# Designing a helical minibinder against a MazG-domain protein

A protein surface that mixes charged and oily groups poses a chemical problem: a binder must cover the hydrocarbon without stranding the charges. The site studied here, on a MazG nucleotide pyrophosphohydrolase domain-containing protein from Streptomycetaceae, set leucines and an isoleucine among glutamates, lysines and arginines, along a helical stretch flanked by polar loops. None of the binders was made or assayed, so all structures and binding effects are predictions.

Target sequence: MDSRTWESVDHLVAWLDEQSTQSPREERLLRLLKLSEEVGEVGAAVIGATGQNPRKGVTHTWEDVQHELCDVVFSALVALRTLTPDAARVFADRLAYVEQRSAASRRPIDGPRETAAKSPEKAPDRAPDKSPEEA

Starting 92-residue binder: GEAEAQRRANKQAGIQHVYAILRRGIARYREQVAAARNAGGLLSEEEKRRQIKAFRANFRFMKLVAKELLESLFEGVATPAHRKEMRRLLSV

The predicted pose of the binder on its target:
């Protein structure tokens, strides 16, 4: 996440705080509530893009889904920045943790220089579905 | 006083804002459940159950946060009508 993104988030949160008529605790809860709403909009857009409701058919595009995902990301960044002035550091630390966990799962495929030593496992982009067994 | 009246007005506006978000969330939740139930052969019964479970979990989270926020906004301003509407919206 680049610094321009965080600068935009900082500016918006400062503006929201200036416009706020609620307590700081109430604002934190409201911004989390709005995040929940945006997640719901992703689901609605996916249903619309796949035509899963046969009475409505296809009502959305996959570009609409992309826009809703951006809204989720933006809402999450606003909520995180509302919780801490160190939002960029918190996110970077969390990303590093996730990358470390992922790299440990994929260690056997680390580069062509070691291909003879290890049998590659498939990349996470199509990792086996972790769906629970039907029990 | 005037400051007190303004704080009450702000809380009342906040209550209506949360209700609007909840009403949109209820409508969306109902549509999502209906879409899963009406998918026919597009989804197995197991897939339908998994989708509905996911929709319900997200909606329950939304209701939890909304309830906590409403209890704060209610302080000093809630009417019986406010509490009746909250109960109606959260019972979905």
């Amino acid at each position: 996440m680049d610094s321009r993104t965080w600068e935009s988030v900082d500016h918006l949160v400062a503006w929201l705080d200036e416009q706020s008529t609620q307590s700081p605790r109430e604002e934190r809860l409201l911004r989390l509530l709005k995040l929940s709403e945006e997640v719901g909009e992703v689901g609605a857009a996916v249903i619309g893009a796949t035509g899963q409701n046969p009475r409505k058919g296809v009502t959305h595009t996959w570009e609409d889904v992309q826009h809703e995902l951006c809204d989720v990301v933006f809402s999450a960044l606003v909520a995180l920045r509302t919780l801490t002035p160190d939002a960029a550091r918190v996110f970077a630390d969390r990303l590093a943790y996730v990358e470390q966990r992922s790299a440990a799962s994929r260690r056997p495929i680390d580069g062509p220089r070691e291909t003879a030593a290890k049998s590659p496992e498939k990349a996470p982009d199509r990792a086996p579905d972790k769906s629970p067994e039907e029990a | 006083g005037e400051a007190e009246a303004q704080r009450r007005a702000n809380k009342q506006a906040g209550i209506q804002h949360v209700y609007a978000i909840l009403r949109r969330g209820i409508a969306r939740y109902r549509e999502q459940v209906a879409a899963a139930r009406n998918a026919g052969g597009l989804l197995s019964e197991e897939e339908k159950r998994r989708q509905i479970k996911a929709f319900r979990a997200n909606f329950r989270f939304m209701k939890l946060v909304a309830k906590e926020l409403l209890e704060s906004l209610f302080e000093g301003v809630a009417t019986p009508a406010h509490r009746k509407e909250m109960r109606r919206l959260l019972s979905v």

The binder laid its first two helices against the site. Each step introduced mutations into the best binder so far, called the parent sequence, and was compared with it.

## Step 1: Arg28Lys/Ala39Ser/Phe55Ile/Leu69Met

Adding these mutations was predicted to leave binding about the same, and the parent sequence stayed. In helix 1, Lys28 preserved the arginine's salt bridge to target Glu41, while Ser39 remained peripheral. In helix 2, Met69 covered target Glu26, Leu29 and Leu30 as leucine had. Ile55 lost the phenylalanine's contact with target Ile47, suggesting that contact was dispensable.

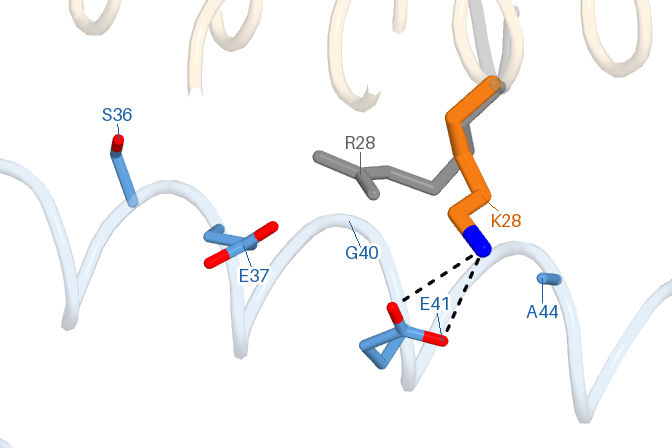
Arg28Lys near target Glu37, Gly40, Glu41 and Ala44, with the old side chain gray, the new one orange and target residues blue. The close-ups each come from a single predicted structure, whose polar contacts are dashed; some don't hold up in repeat predictions, and the text doesn't count them.

## Step 2: Gly41Arg

Checked in silico, Gly41Arg looked like a wash and was not kept. Neither residue at this binder loop position held a steady contact with the target, so the added charge apparently had no partner.

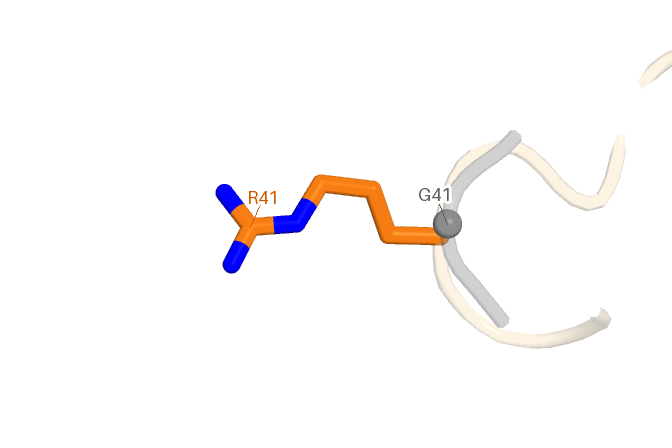
Gly41Arg, with no target residue close enough to be drawn.

## Step 3: Gln32Tyr/Asn58Tyr/Leu73Gln

Relative to the parent sequence, predicted binding deteriorated sharply, and the trio was dropped. Both tyrosines packed more extensively around target Gly40, while Gln73 traded packing on target Glu26 for a hydrogen bond to target Gln22. However, binder Glu31 lost its salt bridge to target Lys56, and binder Arg28 left Gly40. The rings may have displaced useful neighbors.

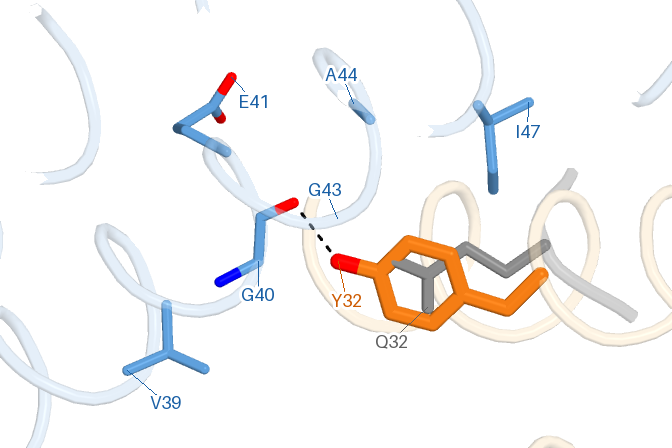
Gln32Tyr beside target Val39, Gly40, Gly43 and Ile47.

## Step 4: Lys11Val/Arg24Ala/Glu68Tyr/Ser72Ala

This set probably made a much worse binder and was discarded. Binder Lys11, Arg24 and Glu68 had formed salt bridges with target Glu26, Glu37 and Arg25, respectively, and binder Ser72 had hydrogen-bonded to Glu26. All four interactions disappeared. Binder Glu75 picked up Arg25, but the collective loss of polar partners likely outweighed that.

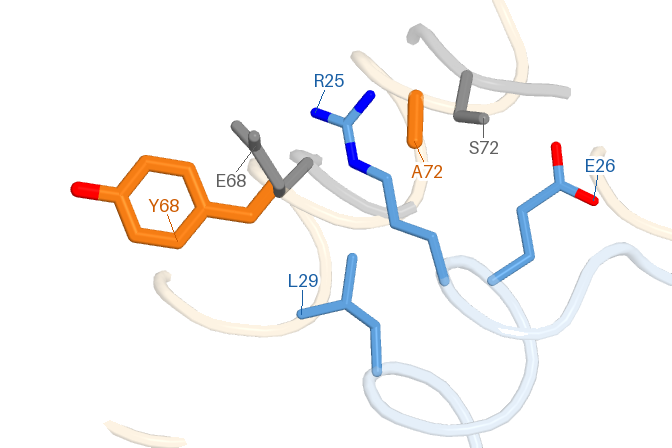
Ser72Ala and Glu68Tyr near target Arg25, Glu26 and Leu29.

## Step 5: Glu31Ala/Ala39Phe/Leu69Phe/Leu73His

These mutations seemed to hurt modelled binding badly and were rejected. No reliable bound arrangement emerged, so the new contacts were unknown. Alanine could not replace Glu31's salt bridge to target Lys56, and a rigid ring might not fit where Leu69 had met target Leu29 and Leu30, but no single cause was isolated.

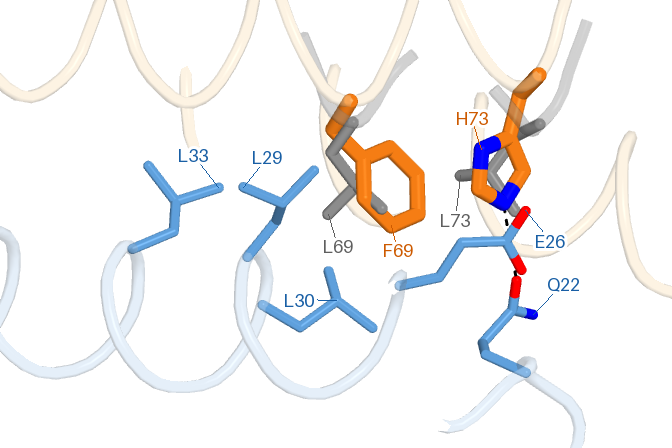
Leu69Phe and Leu73His near target Gln22, Glu26, Leu29 and Leu30.

## Step 6: Leu43Tyr/Phe55Val/Leu69Met

Adding these three was expected to make little difference to binding, so the parent sequence stood. Tyr43, in the binder's loop, rested on target Gln52 as leucine had. As in step 1, Met69 retained the leucine's contacts, and a smaller residue 55 let go of target Ile47 without evident cost.

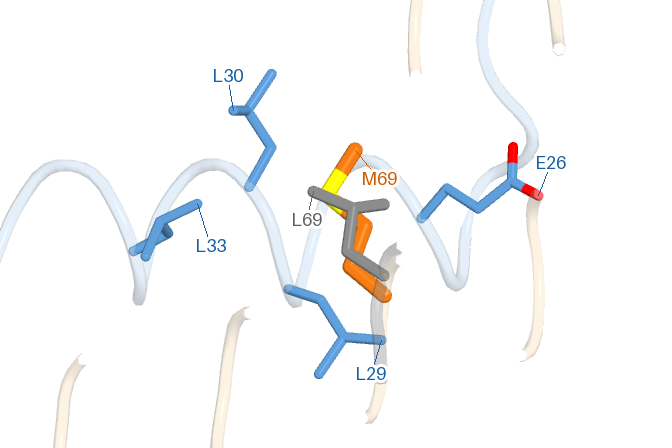
Leu69Met against target Glu26, Leu29, Leu30 and Leu33.

## Step 7: Leu73Arg

In silico, Leu73Arg looked like a downgrade and was left behind. Leucine had packed on target Glu26; arginine kept that contact and hydrogen-bonded to target Gln22, but formed no salt bridge. Meanwhile, binder Lys11 lost its bridge to Glu26, and binder Asn10 its backbone hydrogen bond to Gln22. The long polar side chain may merely have competed for existing partners.

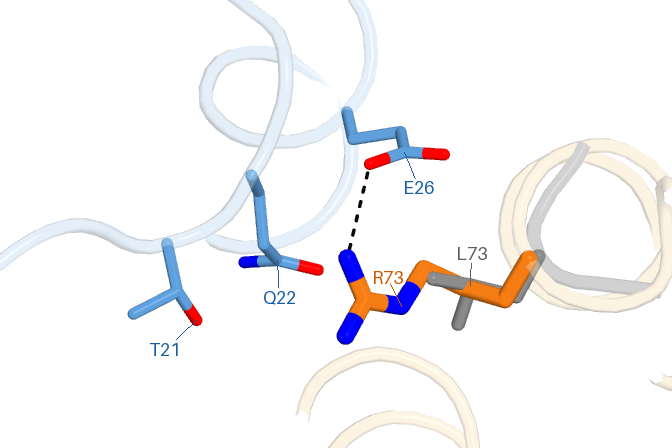
Leu73Arg near target Thr21, Gln22 and Glu26.

## Step 8: Gly14Met

Predicted binding improved with Gly14Met, which entered the parent sequence. Glycine in helix 1 had only grazed target Gln22, whereas methionine packed against both Gln22 and target Leu30, taking over the latter from binder His17. The flexible, nonpolar side chain probably filled a gap, and methionine also favors helices more than glycine does. The Asn10 and Lys11 interactions lost in step 7 vanished here too, so their loss was not necessarily decisive.

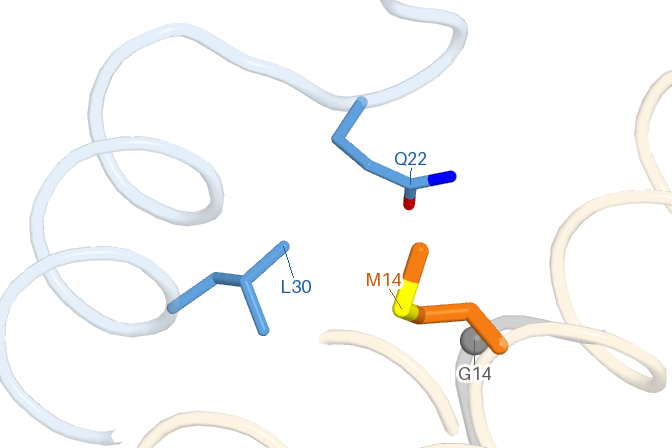
Gly14Met beside target Gln22 and Leu30.

## Step 9: Ala35Phe/Leu42Met/Glu68Trp/Leu73Gln

This variant was probably a far poorer binder and was set aside. Its placement on the target was too uncertain to assign contacts. Binder Ala35 had nestled against target Ile47 and Asn53, where a ring might not fit, and tryptophan could not reproduce Glu68's salt bridge to target Arg25.

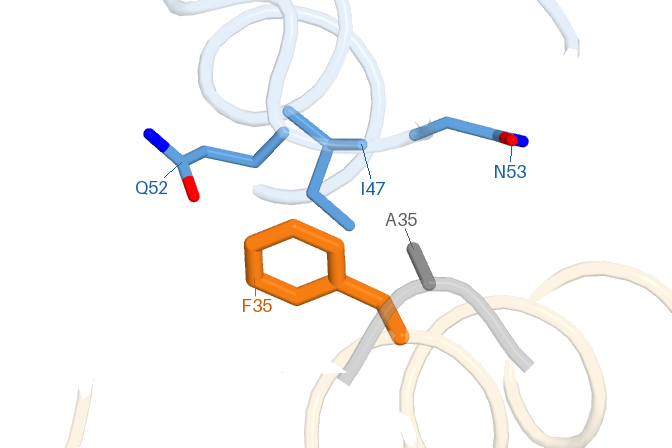
Ala35Phe near target Ile47, Gln52 and Asn53.

## Step 10: Arg28Gly/Phe55His/Ala66Glu

Modelled binding seemed to suffer greatly, and these mutations were not retained. The complex could not be modelled with confidence. Glycine removed the side chain that had paired with target Glu41, while Glu66 put a charge where alanine had touched the nonpolar target Leu33. Either could have contributed.

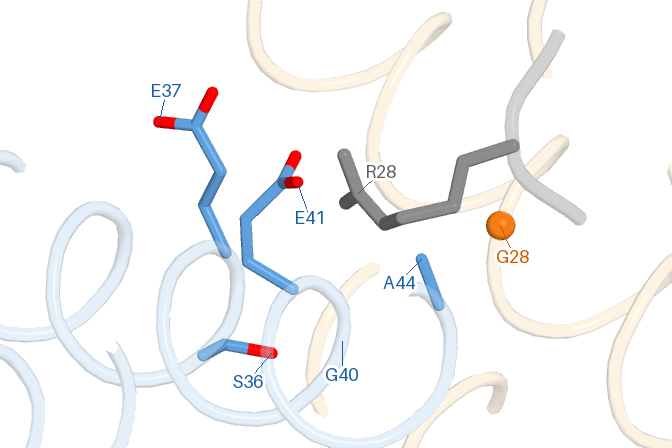
Arg28Gly near target Glu37, Gly40, Glu41 and Ala44.

## Step 11: Met62Gln

Adding Met62Gln was predicted to leave binding essentially unchanged, and the parent sequence kept methionine. That helix 2 residue had packed on target Ser36 and Glu37. Glutamine gave up Glu37 but hydrogen-bonded to both the side chain and backbone of Ser36. Elsewhere, binder Gln32 lost its hydrogen bond to target Gly40, so gains and losses plausibly cancelled.

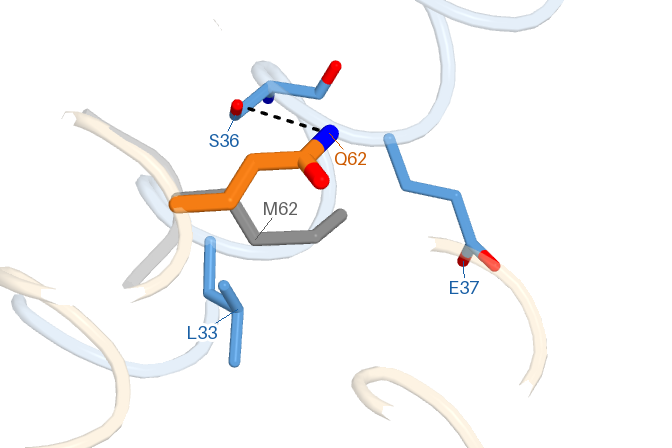
Met62Gln near target Leu33, Ser36 and Glu37.

## Step 12: Met62Ile

The computed check made Met62Ile look like a step down, so it was dropped. Like glutamine, isoleucine touched target Ser36 and lost target Glu37, but this shorter, branched side chain offered no hydrogen bonds in return. That may explain the difference.

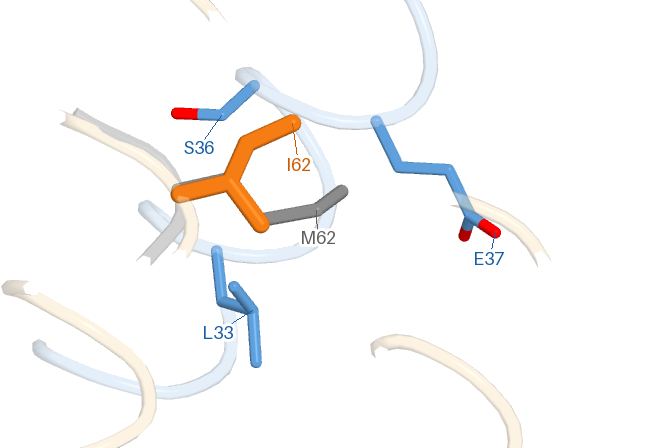
Met62Ile near target Leu33, Ser36 and Glu37.

## Step 13: Asn10Glu/Ala36Phe/Ala66Ile

Against the parent sequence, predicted binding fell steeply, and the set was rejected. No trustworthy docking arrangement remained to explain why. Binder Asn10 had rested on target Thr21, and binder Ala36 had only skimmed target Gln52. Isoleucine might have crowded target Leu33, which Ala66 already touched.

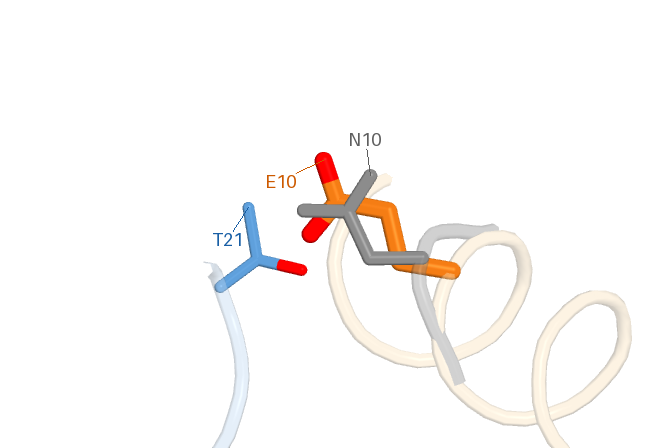
Asn10Glu beside target Thr21.

## Step 14: Arg28Asn/Ala39Arg/Glu68Lys

This combination probably bound much more weakly and was discarded. Asn28 reduced the salt bridge with target Glu41 to a hydrogen bond, and Arg39 lost alanine's packing on target Gln52. Lys68 still touched target Leu29, but brought a like charge toward target Arg25, the glutamate's former partner. Poorer charge matching was the likely problem.

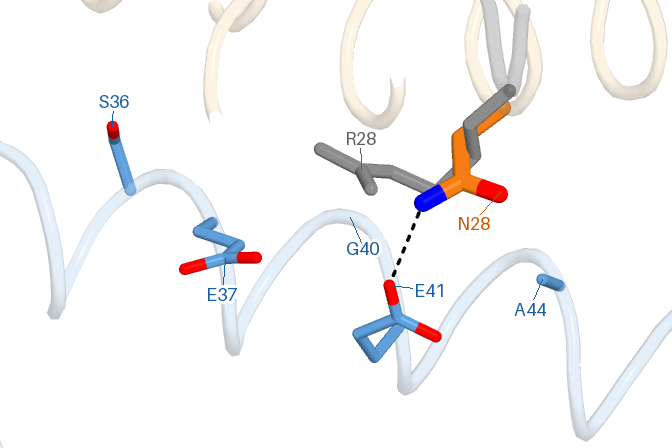
Arg28Asn near target Glu37, Gly40, Glu41 and Ala44.

## Step 15: Gln32Ala/Asn38Glu/Leu43Gln

These mutations seemed to hurt predicted binding and were not carried forward. Glu38 gained a salt bridge to target Arg55. However, Ala32 lost the glutamine's backbone hydrogen bond to target Gly40 and most of its contact with target Ile47, while Gln43 drew away from target Gln52. One new ion pair apparently could not repay those losses.

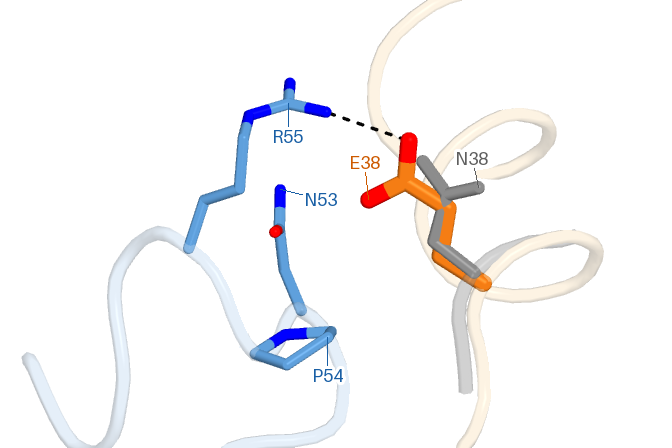
Asn38Glu near target Asn53, Pro54 and Arg55.

## Step 16: Lys11Arg/Met62Gln/Ala66Gly

Adding this trio was expected to tighten binding, and it joined the parent sequence. Arg11 restored the salt bridge to target Glu26 that lysine had lost. Gln62 again hydrogen-bonded to target Ser36 and now also packed on target Leu33, from which Gly66 had largely withdrawn. Because Met62Gln alone had been neutral, the gain presumably required one or both companions: removing the Ala66 methyl group may have made room for the glutamine.

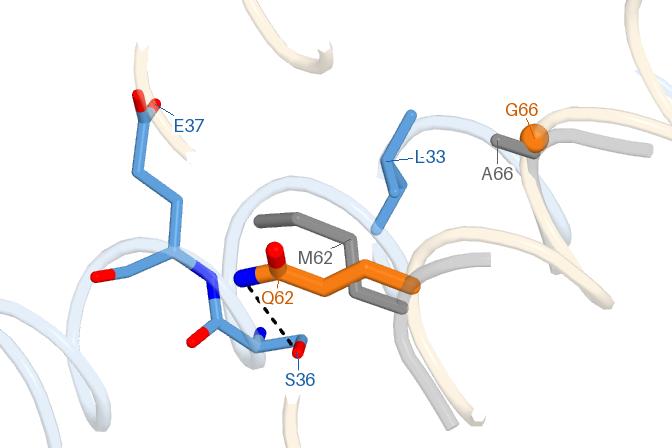
Met62Gln and Ala66Gly near target Leu33, Ser36 and Glu37.

## Step 17: Tyr19Phe/Leu64Arg/Ala78Gly/Lys84Ala

In silico, these four looked like an upgrade and were kept. They lay in the binder's first helix, second helix, a loop and third helix, respectively. None contacted the target steadily before or after, so contacts did not explain the gain; an effect on the binder's own fold was possible.

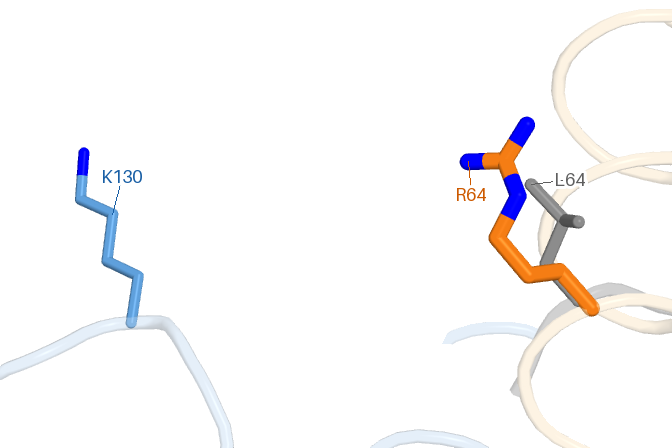
Leu64Arg with target Lys130.

## The final design

The best design carried the mutations from steps 8, 16 and 17. Its predicted binding was far better than the starting binder's, and its interface was modelled with confidence.

Final sequence: GEAEAQRRANRQAMIQHVFAILRRGIARYREQVAAARNAGGLLSEEEKRRQIKAFRANFRFQKRVGKELLESLFEGVGTPAHRAEMRRLLSV

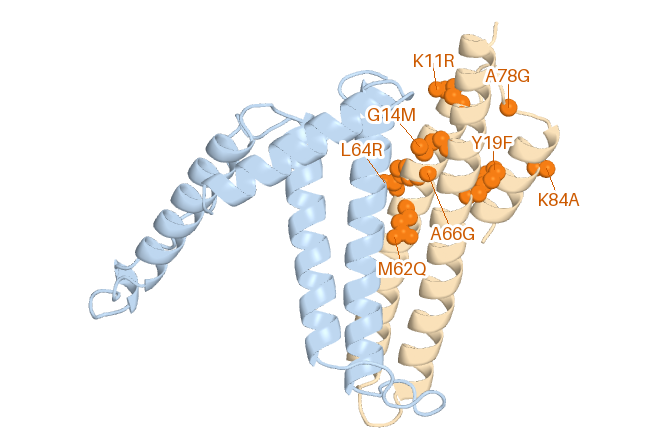
The final complex, with the target pale blue, the binder pale orange and side chains that differ from the start as orange spheres.

## What this target wanted from a binder

The predictions favored nonpolar cover for the target's Leu29, Leu30 and Leu33, supplied by binder Met14, Ile21, Val65 and Leu69, with methionine also tolerated at 69. Around this patch they favored matched charges: binder Arg11, Arg24 and Arg28 against target Glu26, Glu37 and Glu41, and binder Glu31 and Glu68 against target Lys56 and Arg25. Neutral hydrogen-bonding residues completed the interface, with binder Gln32 at the backbone of target Gly40, binder Gln62 at target Ser36 and binder Ser72 at target Glu26.

Small residues appeared to suit binder positions 35 and 66, while position 55 tolerated smaller nonpolar side chains. The predictions disfavored isoleucine at 62 and arginine at 73. On the weaker evidence of combined mutations, they also argued against removing or reversing paired charges and against placing aromatic rings at close-fitting positions such as 32, 35 and 69.